# A helical minibinder against a barstar domain protein

A tyrosine on a β-strand lies at the heart of this site, on a barstar (barnase inhibitor) domain-containing protein from Pseudomonadota. Beside it are a second tyrosine, helical residues and a loop bearing a glutamate. The starting design, a 71-residue minibinder, met this surface with its second and third helices.

Target sequence: MSLFKTVPPNVVQSIRAFRVTDLQAEAGRLGQHFLYAYCAEATTKQQVLANIAHAFHFPKHFGKNFDALADCLTDLAHKSGPQPGFIVVIEQLPNTPKFDKEARETLLDVFRDSADFWADKKVAFRVFYSFQ

Starting design: MSREERLRIRKALIREFVRQLLKDPNISASYLYSSGSFLFRILRERGLAGRASYEEYMEEFEEIYEEVKKE

The two are predicted to dock like this:
Amino acid sequence: MSLFKTVPPNVVQSIRAFRVTDLQAEAGRLGQHFLYAYCAEATTKQQVLANIAHAFHFPKHFGKNFDALADCLTDLAHKSGPQPGFIVVIEQLPNTPKFDKEARETLLDVFRDSADFWADKKVAFRVFYSFQ
Amino acid sequence: MSREERLRIRKALIREFVRQLLKDPNISASYLYSSGSFLFRILRERGLAGRASYEEYMEEFEEIYEEVKKE
């Protein structure tokens, strides 16, 4: 039985009880891309975006803003061929004055918009997140 | 455990981890760096990260990756 029996293919949701190692193994089993960012020491929007960019290996000129993030999330694959899908994990997002409710909601909305983009292409794009 | 001993163990673990990843000649950069980021979480859970920031760790990871790549 698939680990994702109850997880739609293009959803942004809390990681809850899923273990990162199980998500990584499932990506391997499904032949999907695995993307993991660990944000435990980030406290600002700039730091969160930098951690994601480093972990996902975004271009060096990455602008560290939400529009730049949206662009990069729709250009994750190499240029050739159909994509097998993505499992994305972002752990320990901050809840701080420099990464407030508006920033947190905007980040999740960027990922939801990206999930919709990939859904239009019939490509699975599952995002699992946790906050501190 | 001393700070120097922790650093030595951490670097050895990163090196072996990278060697395993590079056994796949088609490994993508995003998978490599995501796996490196995940290793940092594991090292912190095991008390091996010390006071290293994420940025310091990722620089260390990249340095070791470049060394292993030349082997």

All structures and outcomes here were computed rather than measured, and real binding may differ. Each trial made one substitution in the baseline, meaning the best design so far.

## 1. S37V

Relative to the starting baseline, S37V greatly strengthened the predicted association. Serine at this helix 2 position had hydrogen-bonded to the backbone of target Tyr38. Valine instead nestled among target Tyr36, Ala37, Tyr38 and Ala55, while binder Tyr33 and Met58 gained contact with target His54. Filling this largely nonpolar hollow probably outweighed the lost bond. The substitution was kept.

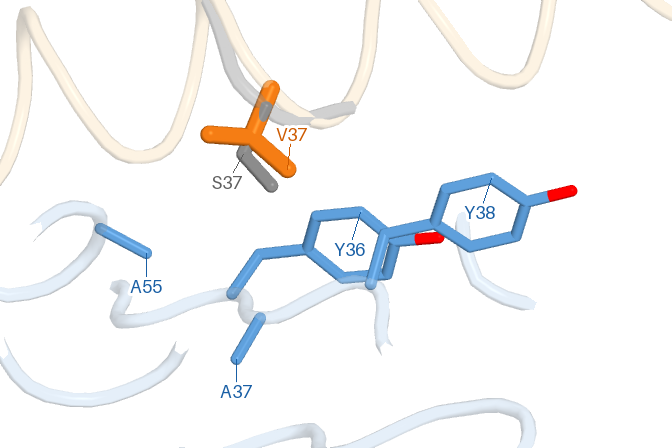
S37V is shown with target Tyr36, Ala37, Tyr38 and Ala55 in blue, the old side chain in gray and the new in orange. Here and below, any dashes link polar atoms that lie close in one sampled model; the discussion ignores those that don't recur across predictions.

## 2. S34M

In predicted binding, the S34M variant fell far short of the baseline. Binder Ser34, in helix 2, had rested against target Leu35 and Tyr36 and hydrogen-bonded to the backbone of Tyr36 and Ala55. The variant could not be placed reliably. Methionine lacks a hydroxyl and was probably too long for so close an approach.

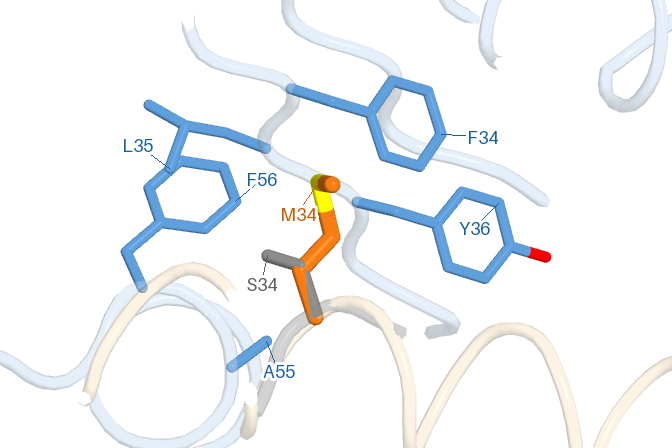
S34M is laid onto the earlier design's pose beside target Leu35, Tyr36 and Ala55.

## 3. S34V

Grafting S34V onto the baseline sharply loosened its modelled grip. Again no dependable arrangement emerged. Valine is much smaller than methionine, so the two results together suggest that this position needs serine's hydrogen bonding, its slimness, or both. Binder Ser34 stayed.

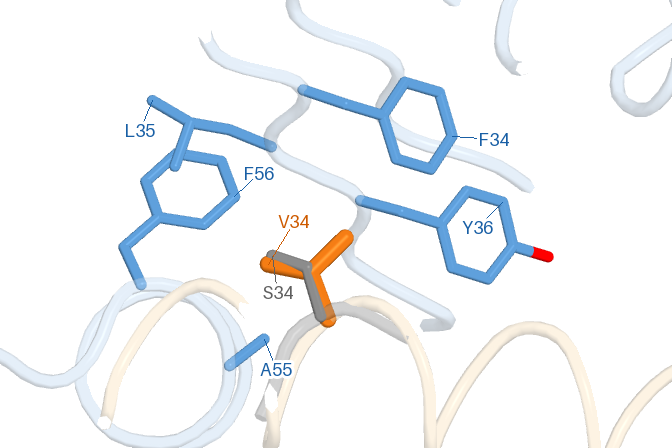
S34V is overlaid on the earlier design's pose near target Leu35, Tyr36 and Ala55.

## 4. A29M

Compared with the baseline, A29M strengthened the computed association. Both alanine and methionine at this helix 2 position leaned on His57 in a target loop. The longer, flexible side chain may have covered the ring better, although the unchanged partner leaves the reason open. Met29 was carried forward.

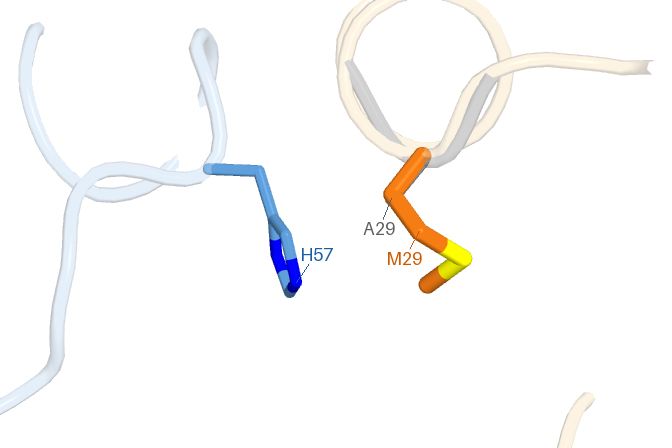
A29M is shown beside target His57.

## 5. Y54T

The Y54T variant was predicted to underperform the baseline by a wide margin. Binder Tyr54, in helix 3, had lain against target Asn51 and made a backbone hydrogen bond to Glu41. Threonine only grazed Glu41. Despite new contacts elsewhere, binder Phe40 lost target Tyr38, and binder Tyr33 and Glu62 lost target His54. Removing the large ring apparently shifted how the binder sat.

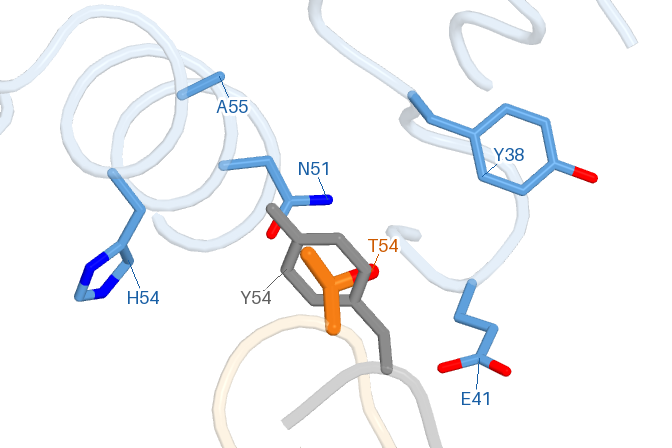
Y54T appears with target Glu41, Asn51 and His54.

## 6. R41H

Introducing R41H greatly weakened the baseline's predicted hold. From helix 2, binder Arg41 had stretched along target Tyr36 and Tyr38 and formed a salt bridge with Glu91. The variant's placement was uncertain. Histidine, shorter and usually neutral, probably could not supply arginine's reach or charge.

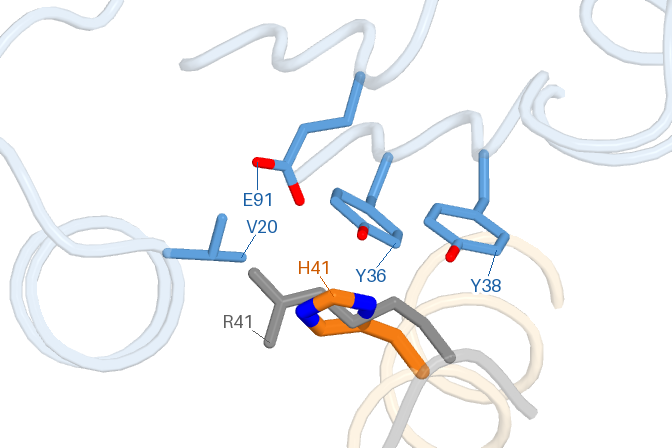
R41H appears with target Tyr36, Tyr38 and Glu91.

## 7. F40V

Against the baseline, F40V markedly weakened the modelled association. Binder Phe40, in helix 2, had rested on target Tyr38, and with valine no trustworthy complex was obtained. A short, branched side chain presumably could not replace the broad face of an aromatic ring, despite being nonpolar too.

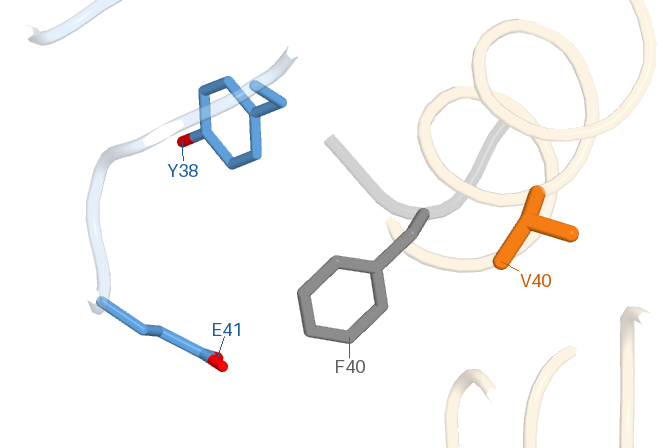
F40V is shown near target Tyr38 and Glu41.

## 8. F38L

The F38L variant outperformed the baseline in predicted binding. Phenylalanine at this helix 2 position had touched target Val20, Thr21 and Tyr36. Leucine kept Val20 and Tyr36 but exchanged Thr21 for Phe34, and binder Ser35 gained a hydrogen bond to target Gln24. The smaller side chain may have fitted better between the target's helix and strand. Leu38 joined the baseline.

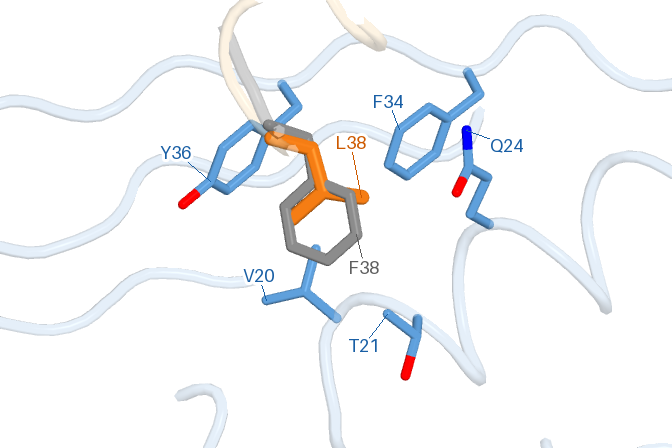
F38L is shown among target Val20, Thr21, Gln24, Phe34 and Tyr36.

## 9. V37Q

Placing V37Q in the baseline loosened its computed grip considerably. Glutamine still touched target Tyr36 and Ala55 and hydrogen-bonded to the backbone of Tyr38 and Asn51, but gave up valine's nonpolar contact with Ala37 and Tyr38. Burying a polar group means stripping water from it, a cost the new bonds may not have repaid.

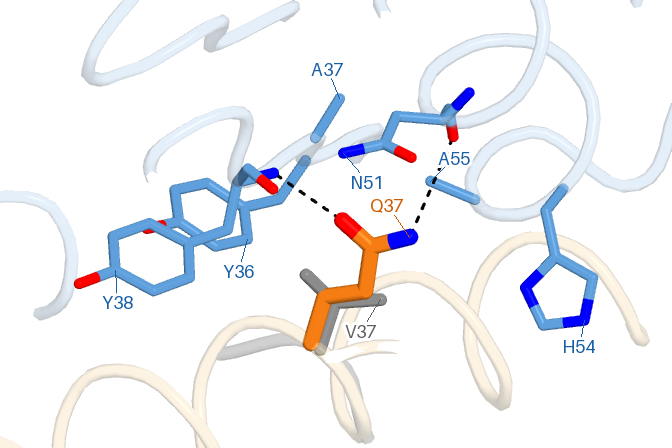
V37Q appears with target Tyr36, Ala37, Tyr38, Asn51 and Ala55.

## 10. S30L

Relative to the baseline, S30L greatly weakened the expected association. Binder Ser30, in helix 2, had only skimmed the surface, whereas leucine pressed against target His33, Leu35, Phe56 and Ala77. Binder Ser34 traded its hydrogen bonding with target Ala55 for the backbone of Phe34, and binder Tyr31 lost its bond to target Gln24. The added bulk seems to have displaced its neighbours.

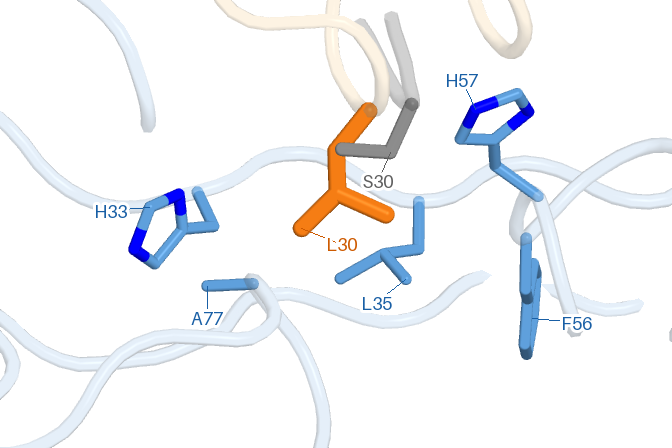
S30L appears with target His33, Leu35, Phe56 and Ala77.

## 11. F40R

The F40R variant's modelled binding lagged far behind the baseline's. Arginine formed a salt bridge with target Glu41 but abandoned Tyr38. Together with F40V, this suggests that covering that tyrosine was the main job of the position, and that a charge pair was a poor replacement.

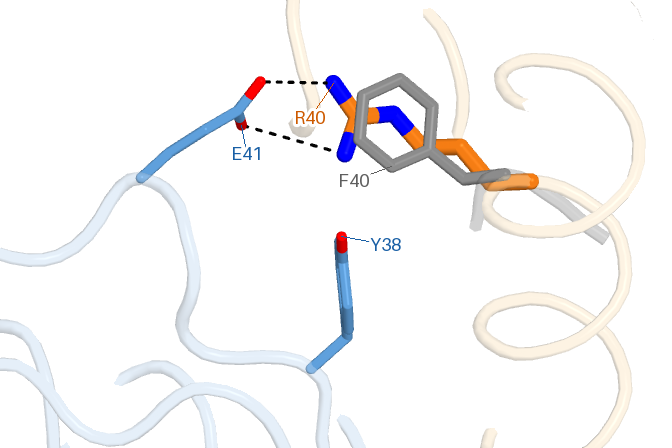
F40R is shown beside target Tyr38 and Glu41.

## 12. E62R

Grafting E62R onto the baseline severely loosened its predicted grip. Binder Glu62, in helix 3, had hydrogen-bonded to target His54, while arginine found no lasting partner. Glutamate can accept a hydrogen bond from histidine and arginine's side chain cannot, which may explain the loss.

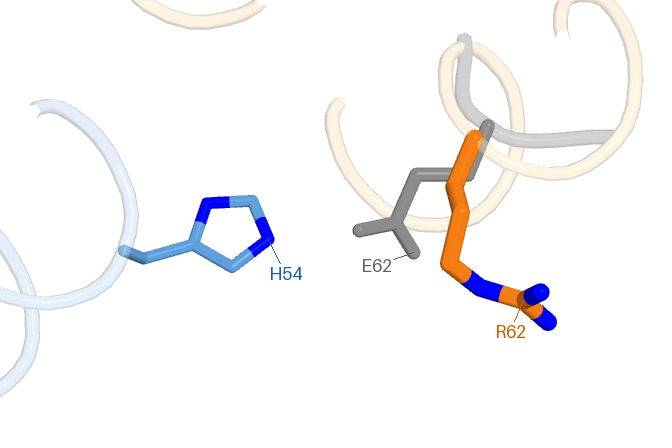
E62R is shown with target His54.

## 13. V37S

Compared with the baseline, V37S made the computed association much weaker. Of valine's target partners, the restored serine kept only Tyr36, and binder Tyr54 lost its backbone hydrogen bond to target Glu41. With both serine and glutamine faring poorly, the hollow appeared to prefer a compact nonpolar group.

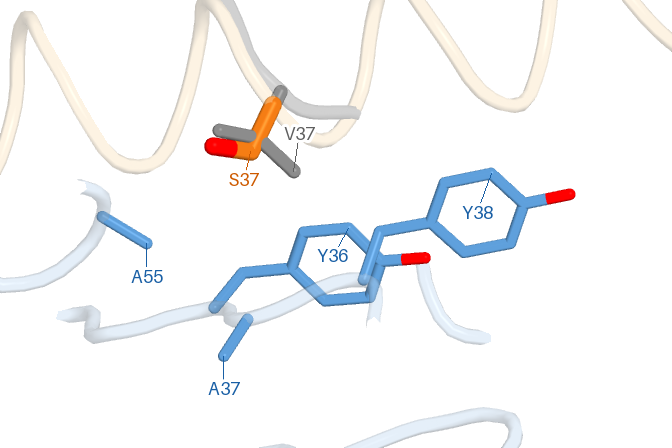
V37S appears among target Tyr36, Ala37, Tyr38 and Ala55.

## 14. Y54R

The Y54R variant was expected to bind far less well than the baseline. Arginine preserved the contacts with target Glu41 and Asn51 and added hydrogen bonds to Asn51 and His54, although binder Val37 lost touch with target Ala37. These changes do not readily explain so large a drop. As with threonine, the missing ring may have mattered.

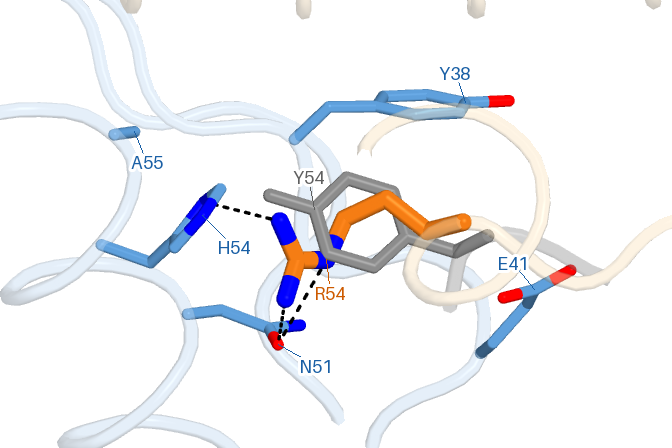
Y54R appears near target Glu41, Asn51 and His54.

## 15. R44M

Introducing R44M left the baseline's predicted grip essentially unchanged. Binder Arg44, in helix 2, had formed a salt bridge with target Glu41, whereas methionine made no consistent contact. The bridge apparently contributed little, as is common when water competes for both charges. The baseline retained Arg44.

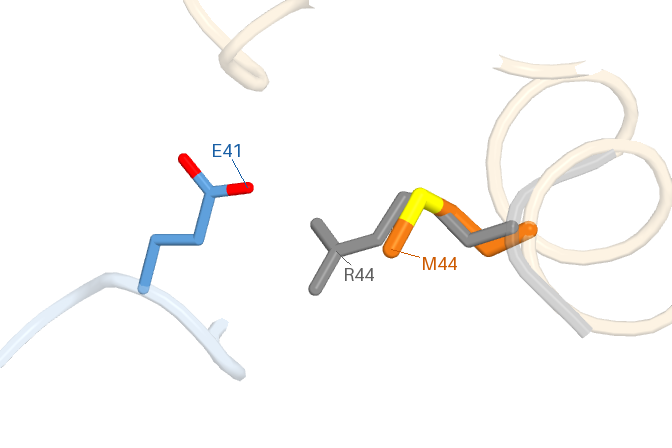
R44M is shown with target Glu41.

## 16. Y31R

Relative to the baseline, Y31R weakened the modelled association. Binder Tyr31, in helix 2, had lain against target Gln24 and Phe34 and hydrogen-bonded to Gln24. Arginine merely brushed Phe34, and binder Ser35 also lost its bond to Gln24. A ring tipped with a hydroxyl probably suited this partly polar patch better.

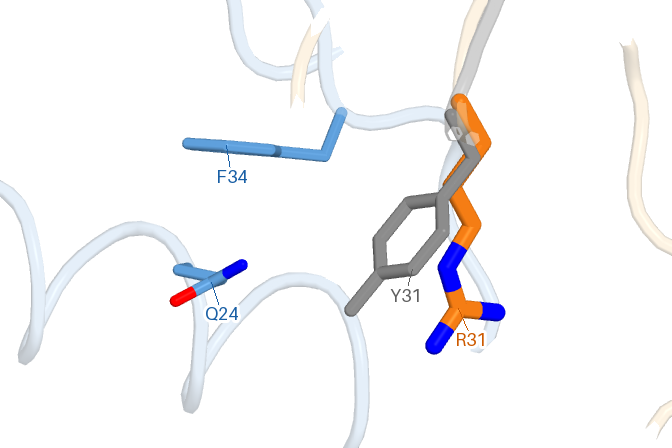
Y31R appears beside target Gln24 and Phe34.

## What this target wants from a binder

The best design carried A29M/S37V/F38L. It was predicted to bind far better than the start, and its interface was modelled with confidence.

Final design: MSREERLRIRKALIREFVRQLLKDPNISMSYLYSSGVLLFRILRERGLAGRASYEEYMEEFEEIYEEVKKE

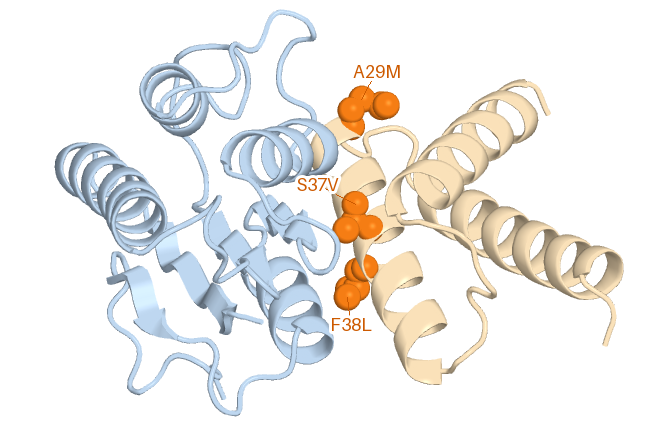
The final complex is shown with the target in pale blue, the binder in pale orange and the side chains changed by A29M/S37V/F38L as orange spheres.

The predictions favored a helix fitted closely against the target strand bearing Tyr36 and Tyr38. On the binder, that meant a small serine at 34 to bond with the target backbone, nonpolar valine at 37 and leucine at 38, an aromatic ring at 40, and arginine at 41 to reach target Glu91. Binder Met29, Tyr31, Tyr54 and Glu62 supported this core, while Arg44 appeared replaceable.

The predictions disfavored extra bulk at binder positions 30 and 34, polar side chains at 37, histidine at 41, charge reversal at 62, and loss of the rings at 31, 40 and 54. Where a substitution disturbed the close fit, new hydrogen bonds or salt bridges did not make up for it.